# A minibinder at the surface of an EVE domain

The starting design is a 63-residue minibinder that lays two helices, a strand and a long loop against an EVE domain-containing protein from a Bacteroidales bacterium. Every structure and binding effect described here comes from a prediction model, not a laboratory experiment.

Target sequence: MDHLIFLEETWKEIEEILLGNKTMIIQGFDETNEPHWEIAKGDVLYFAYNGGKNDIRARAVAGSVFHSRKLSKEESYELIIRNQDKLMLPDDLFYRWAGKKHLLLIGLSKIEPFETEAGHAIDPRQISA

Starting binder: MSRRERREASIARLVERIKRDPGLREAIGLPDPDQRFTVIVLNPIPDPDETEEDLRPRTVRLQ

Computed backbone of the complex, before any changes:
Amino acid sequence: MDHLIFLEETWKEIEEILLGNKTMIIQGFDETNEPHWEIAKGDVLYFAYNGGKNDIRARAVAGSVFHSRKLSKEESYELIIRNQDKLMLPDDLFYRWAGKKHLLLIGLSKIEPFETEAGHAIDPRQISA
Amino acid sequence: MSRRERREASIARLVERIKRDPGLREAIGLPDPDQRFTVIVLNPIPDPDETEEDLRPRTVRLQ
């Protein structure tokens, strides 16, 4: 099943994905009955920012899916630290996820830019002052 | 407008564009009108009263 993933522009995550620096995304939760992603290996992921433009900016494939067992706080920190070269988490996102008892790590492959904006780039009425 | 409201409006606008634009659906591999996709919010900045349920993945049908 394909997934449309919405992000805040705050951390420029899509840019880091497109540069090939960020090749992993993460979700953390404490109880197994909490809502969490159901991404399978091979699923296609489309990335868009929340905001004024309504466009998909990147496409990737879930190349790996790792769902951790229940972790101690220390194990949770270590798992994220070990993967930080792929996760590229800024400090505030690091501390959001580090310590969660369950971590879901999705490795990204076949990352490519996606160009839907060109079809909406020019409308003379929207451009005129 | 709150962060939640901006996020939800952005999601709704893109979902509606996908529903109304066959060329976009073909480009993203969803040509079958019975197909579904999920919407995921990654690393949100939640409003103070948002819960995990408010941020859960959602399934969207094209029809």
């Amino acid at each position: 099943m394909d997934h449309l993933i919405f992000l805040e522009e705050t951390w420029k995550e899509i840019e880091e994905i497109l540069l090939g620096n960020k090749t992993m995304i993460i979700q953390g939760f404490d109880e197994t009955n909490e809502p969490h992603w159901e991404i399978a290996k091979g699923d296609v992921l489309y990335f868009a920012y929340n905001g004024g433009k309504n466009d998909i900016r990147a496409r990737a494939v879930a190349g790996s899916v790792f769902h951790s067992r229940k972790l101690s706080k220390e194990e949770s920190y270590e798992l994220i630290i070990r993967n930080q070269d792929k996760l590229m988490l800024p400090d505030d996102l690091f501390y959001r996820w580090a310590g969660k008892k369950h971590l879901l790590l999705i490795g990204l492959s076949k990352i490519e830019p996606f160009e839907t904006e060109a079809g909406h780039a020019i409308d003379p009425r929207q451009i005129s002052a | 407008m709150s962060r939640r409201e901006r996020r939800e409006a952005s999601i709704a606008r893109l979902v509606e564009r996908i529903k109304r634009d066959p060329g976009l659906r073909e480009a993203i591999g969803l040509p079958d009108p019975d197909q579904r996709f999920t919407v995921i919010v990654l690393n949100p900045i939640p409003d103070p009263d948002e819960t995990e349920e408010d941020l859960r993945p959602r399934t969207v049908r094209l029809q």

The binder's strand pairs with the target's backbone at D2, L4 and F6. Its first helix lies across target F6 and N50, its second meets Y46 and F114, and its loop reaches W11 and W97. Each step makes substitutions in the reference, meaning the best binder so far.

## The strand and its neighbouring helices

What happens to affinity when R17->K, G29->M and V39->P enter the binder? Predicted affinity falls sharply, and the starting design stays the reference. Binder 17 and 29 lose their marginal contacts, while position 39 trades target F6 for W37. The binder shifts, and its T38 loses backbone hydrogen bonds to target D2 and L4. Proline suits strands poorly, making it the likeliest cause.

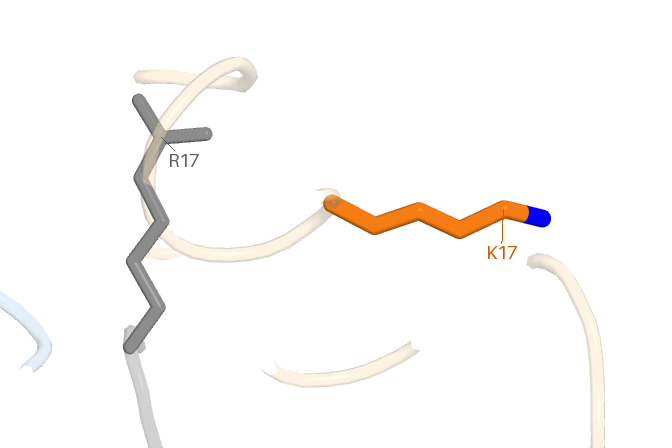
R17->K with the old binder laid onto the new pose, the old side chain gray and the new orange; target residues, blue elsewhere, are too distant to draw. Here and below, any dashes link polar atoms that lie close in one sampled model; the text goes by what most predictions agree on, which may be fewer bonds.

Do R13->Q and L14->K strengthen, weaken or preserve binding? They weaken it, by the model's estimate, and are dropped. Binder L14 rests against target L4, F6 and N54. Lysine gains hydrogen bonds and a salt bridge to target D55 but leaves L4, while binder Q13 finds no lasting partner. The polar gains may not repay placing a charge beside a hydrophobic patch.

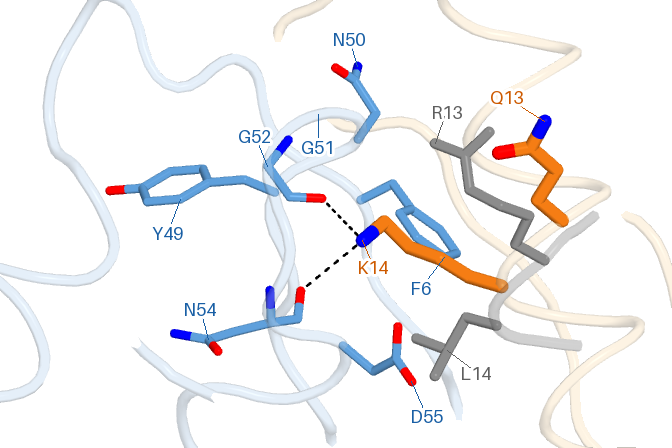
L14->K and R13->Q beside target F6, N54 and D55.

Is the combination L42->F, E53->Y and P57->V affinity-enhancing, affinity-reducing or neutral? Strongly affinity-reducing in the prediction, so the reference stands. Binder F42 keeps leucine's partners, target I5, L7, I25 and W37, and adds I26. In the binder's loop, Y53 has no stable contact, V57 loses target H36 and R56 leaves target P35. Either crowding by the ring or a loosened loop could be responsible.

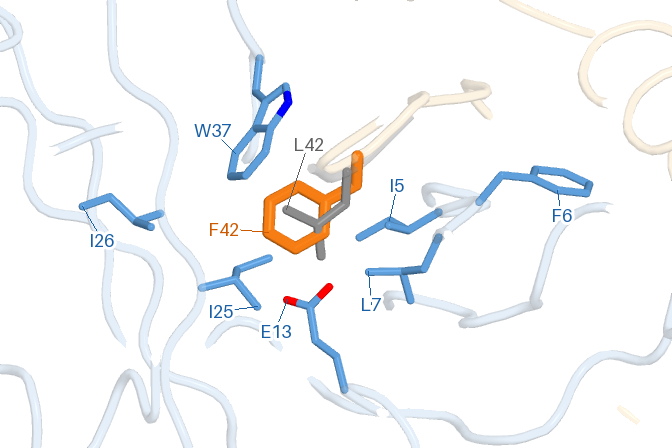
L42->F among target I5, L7, I25, I26 and W37.

What happens to binding if we go with R13->N, A27->R and I40->D? It is predicted to improve, and this variant becomes the reference. Binder A27 only grazes target F114, whereas arginine lies against the ring and hydrogen-bonds to the E115 backbone. Binder D40 gives up target I5 and I39 but hydrogen-bonds to H3, with the strand pairing intact. Binder N13 remains peripheral, and R17 gains a salt bridge to target E117. No single substitution can be credited.

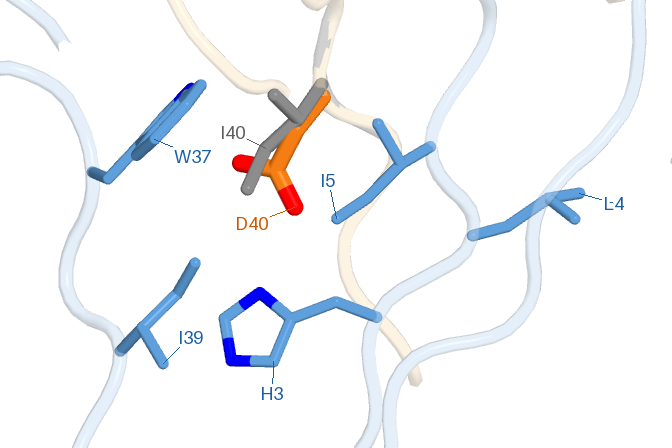
I40->D beside target H3, I5, W37 and I39.

Does the R17->K, D40->P and V41->E variant weaken or strengthen the association? It greatly weakens the modelled association and is discarded. The model cannot place this binder reliably, so its contacts are unknown. In the reference, binder D40 pairs with the backbone of target L4 and F6. Proline lacks the amide hydrogen needed for full pairing, a plausible reason for the loss.

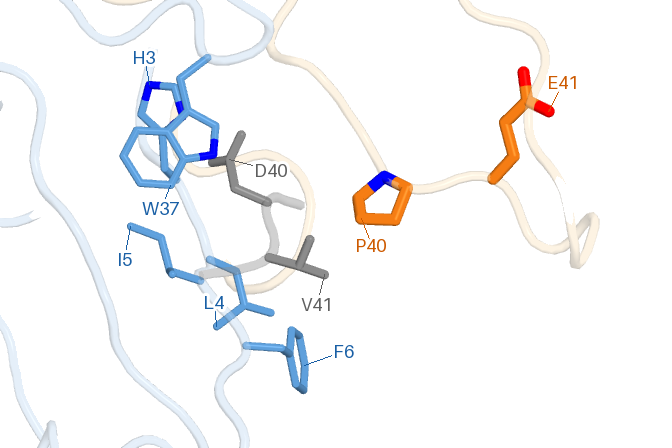
D40->P and V41->E laid onto the earlier pose, near target H3, L4, F6 and W37.

Are L24->N and P44->V predicted to strengthen or weaken binding? They are predicted to weaken it greatly, and neither is kept. Binder L24 leans on target F114, a contact the polar asparagine loses. Binder P44 makes a backbone hydrogen bond to target R96, whereas valine sits by E8 and N50 in a displaced pose. Lost hydrophobic contact and a less rigid loop may both contribute.

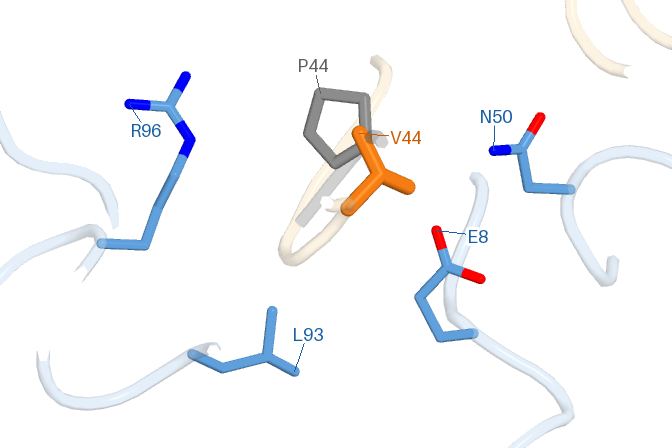
P44->V with target E8, N50, L93 and R96.

## The second helix and the long loop

How does affinity respond when I28->M and E52->D are introduced? Computed affinity rises, and both substitutions pass into the reference. Binder 28 keeps its backbone hydrogen bond and contact with target Y46, but now touches I56 instead of F114. Flexible methionine may fit this hydrophobic surface more comfortably. Binder D52 reaches target P35, where glutamate has no consistent contact, though it also approaches the negative E34. The two contributions cannot be separated.

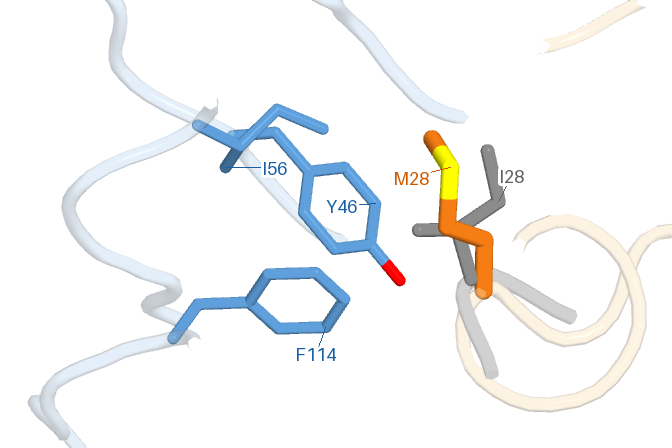
I28->M beside target Y46, I56 and F114.

What is the best estimate for R17->K with N43->D: stronger, weaker or preserved binding? Much weaker, by this estimate, so the reference is unchanged. Binder K17 retains arginine's contacts and adds a salt bridge to target D55. Binder N43 hydrogen-bonds to target E13 and W97 and touches W11. Aspartate keeps the W97 bond but leaves W11 and faces E13 with a like charge. Replacing a hydrogen-bond donor with a repelling acid is the likelier problem.

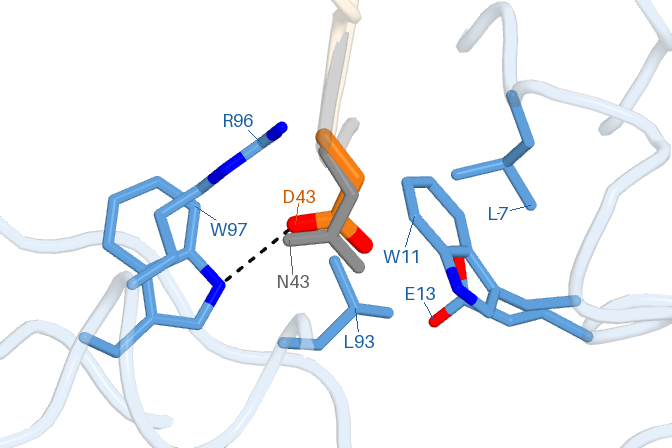
N43->D among target W11, E13, L93 and W97.

## The first helix and the loop contacts

How should L14->Y with R17->F be classed: affinity-enhancing, affinity-reducing or neutral? Affinity-reducing, as modelled, and the pair is set aside. Binder Y14 hydrogen-bonds to target D55 but gives up leucine's contacts with L4 and I56. Binder F17 still touches target T116, yet cannot make arginine's salt bridge to E117 or its hydrogen bond to N54. Either loss could matter.

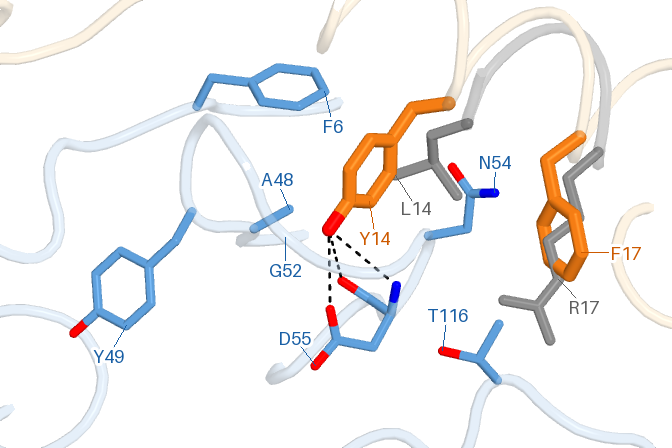
L14->Y and R17->F near target F6, N54, D55 and T116.

What becomes of binding with L14->M and D52->E? Predicted binding is roughly unchanged, and the reference stays. Binder M14 keeps all of leucine's partners, target L4, F6, D55 and I56, and adds N54. Binder E52 sits as aspartate does, against target P35 and near E34. Position 14 seems to accept another flexible, nonpolar side chain.

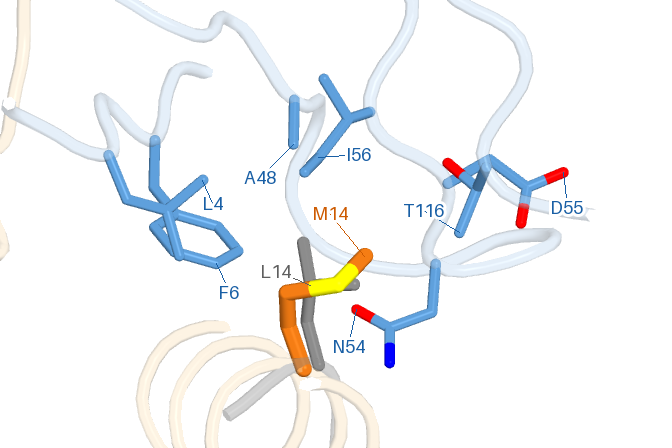
L14->M among target L4, F6, N54, D55 and I56.

Do R7->N, N43->Q and I45->N weaken or strengthen the association? They weaken it severely in the model and are not retained. Binder 7 still meets target N50, but the binder changes position. Its Q43 loses the hydrogen bonds to target E13 and W97, and its N45 loses isoleucine's contact with target W11. Glutamine keeps the amide group, so reach may matter at 43, although the lost hydrophobic side chain at 45 is another explanation.

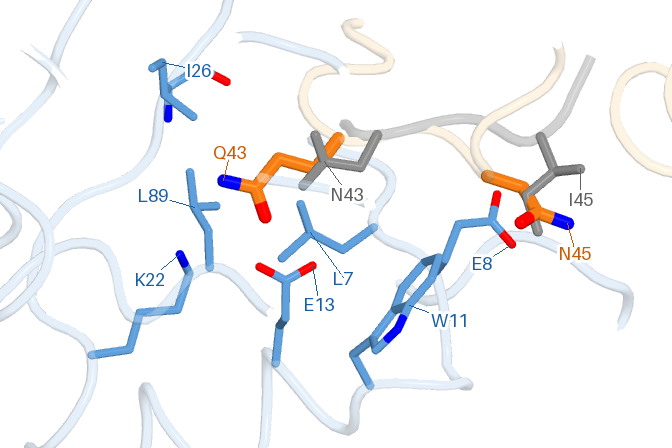
N43->Q and I45->N with target L7, E8, W11 and E13.

## Strand position 40 and the surrounding interface

What happens to affinity with N13->E, M28->L and D40->I? Predicted affinity holds steady, so the reference is kept. Binder 13 goes from touching target N54 to hydrogen-bonding with it. Binder L28 stays against target Y46 and I56 and adds M1 and F114. Binder I40 exchanges the hydrogen bond to target H3 for nonpolar contact with I5 and I39, preserving the backbone pairing. Both side chains appear workable at 40, unless the other changes mask a cost.

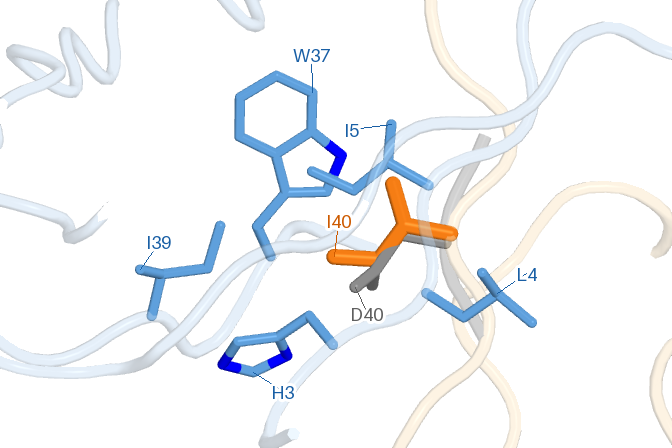
D40->I beside target H3, I5, W37 and I39.

Would R7->Q with D40->I strengthen, weaken or preserve binding? The computed estimate is much weaker binding, and both are dropped. Binder I40 makes the same contacts as in the previous step, and position 7 goes from touching target N50 to hydrogen-bonding with it. Binder V41 loses its backbone bond to target W37, and binder P57 leaves target H36. Losing arginine may matter, but these contacts do not clearly explain so large a fall.

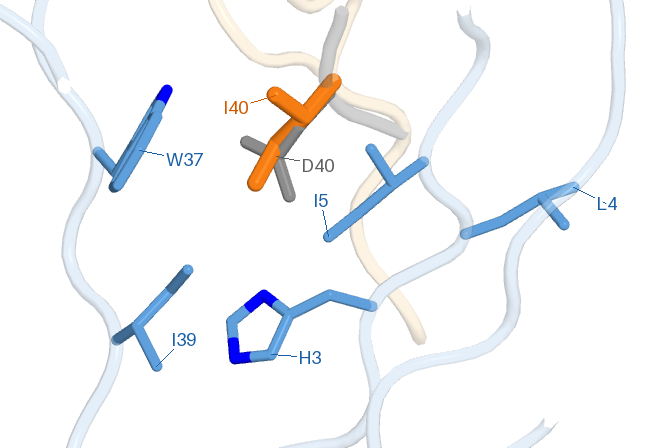
D40->I with target H3, L4, I5 and W37.

Is the set R6->K, M28->E and D40->I affinity-enhancing, affinity-reducing or neutral? It is predicted to be strongly affinity-reducing, leaving the reference in place. Binder R6 forms a salt bridge with target E8, which lysine does not maintain. Binder E28 only brushes target Y46 and loses I56, while binder I40 behaves as before. A charge at the hydrophobic site and the missing salt bridge are both reasonable suspects.

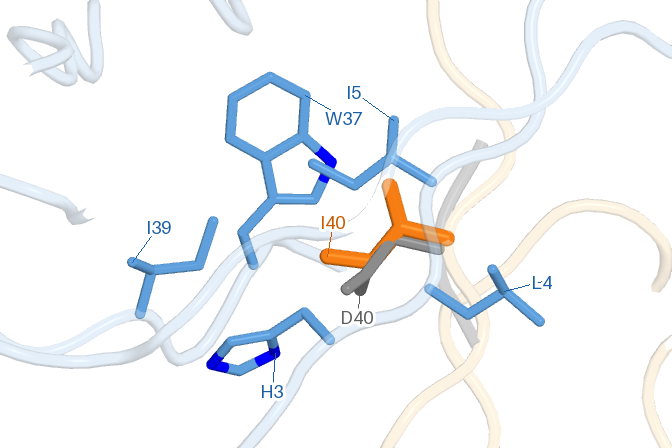
D40->I near target H3, W37 and I39.

Does the D40->I, V41->P and D52->E variant weaken or strengthen the association? It weakens the predicted association drastically and is discarded. No dependable pose emerges, so contacts cannot be compared. Binder I40 and E52 have each appeared in a neutral step, which points toward proline. It could distort the strand where binder V41 makes a backbone hydrogen bond to target W37.

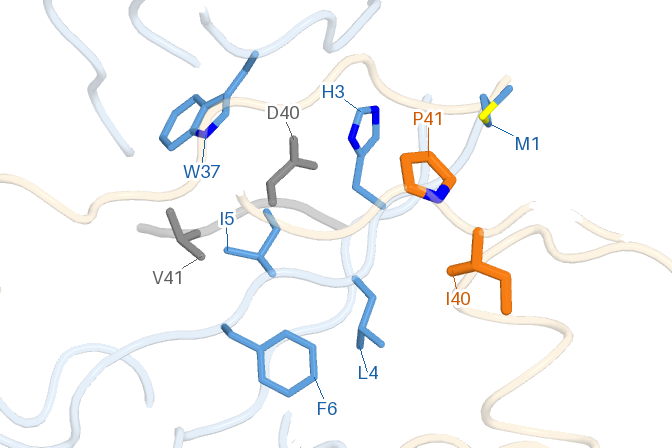
D40->I and V41->P laid onto the earlier pose, beside target H3, L4, F6 and W37.

## Around target F6 and F114

Are S10->I and R27->Q predicted to strengthen or weaken binding? They are predicted to weaken it substantially, so neither carries forward. Binder S10 touches target F6 and hydrogen-bonds to the G51 backbone, and isoleucine does neither. Binder Q27 keeps target R59, F114 and E115 but loses arginine's links to T116 and A118. The small hydroxyl, arginine's long reach or both may be important.

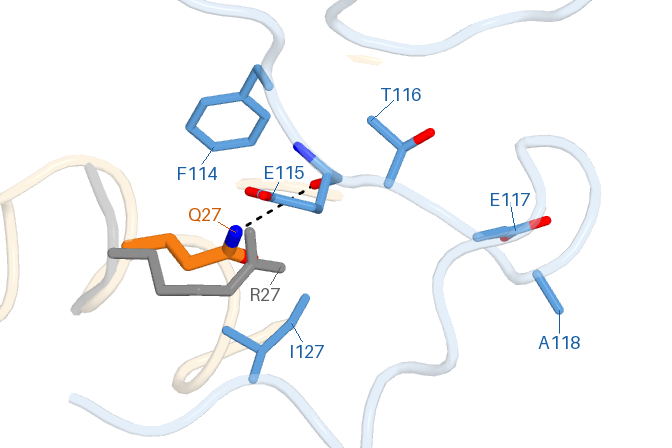
R27->Q beside target F114, E115, T116 and A118.

What happens to binding if we go with L14->F and F37->W? Modelled binding gets much weaker, and the reference stands. Binder F14 keeps target L4, F6 and I56 but loses D55, while binder W37 keeps target L4 and adds D2. The contacts change too little to explain the result, though two enlarged side chains beside target L4 could cause crowding.

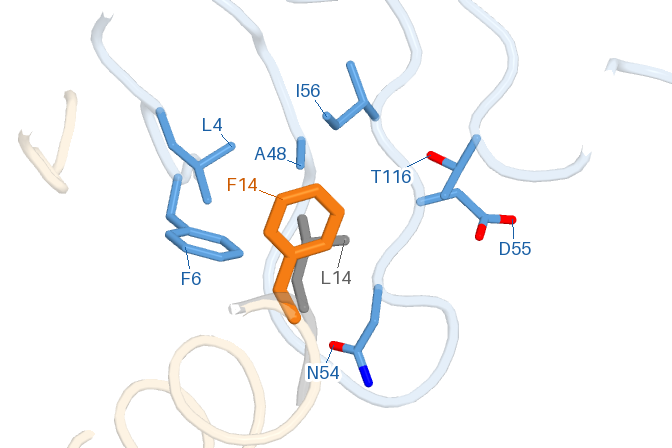
L14->F among target L4, F6, D55 and I56.

## What this target wants from a binder

The best design overall carries R13->N, A27->R, I28->M, I40->D and E52->D. It is predicted to bind far better than the starting design, with a confidently modelled interface.

Final binder: MSRRERREASIANLVERIKRDPGLRERMGLPDPDQRFTVDVLNPIPDPDETDEDLRPRTVRLQ

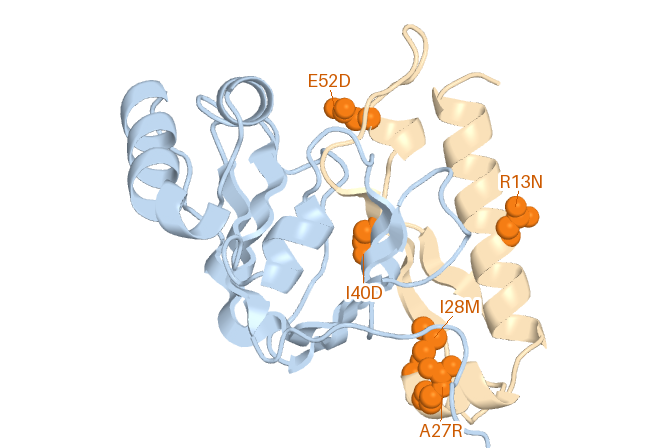
The final complex, with the target pale blue, the binder pale orange and side chains that differ from the start as orange spheres.

Because substitutions always come in groups here, preferences at single positions are inferences. The predictions favor an unbroken binder strand, with T38, position 40 and L42 pairing with the backbone of target D2, L4 and F6. Aspartate or isoleucine can serve at 40, but every variant with proline at 39, 40 or 41 fares far worse.

On the binder's helices, they favor leucine or methionine at 14, against target L4 and F6, and at 28, against target Y46 and I56. Binder L24 and R27 cover target F114. Around these patches, the favored design has a small hydrogen-bonding serine at 10 and arginines at 6 and 17 that reach target E8 and E117. Binder R7 also seems worth keeping.

In the binder's loop, the predictions favor asparagine at 43 for target E13 and W97, followed by P44 and a hydrophobic I45 against target W11. They disfavor variants with an acid at binder 28 or 43, lysine at 14, or larger aromatic side chains at 14, 37 or 42, even when those bring new contacts.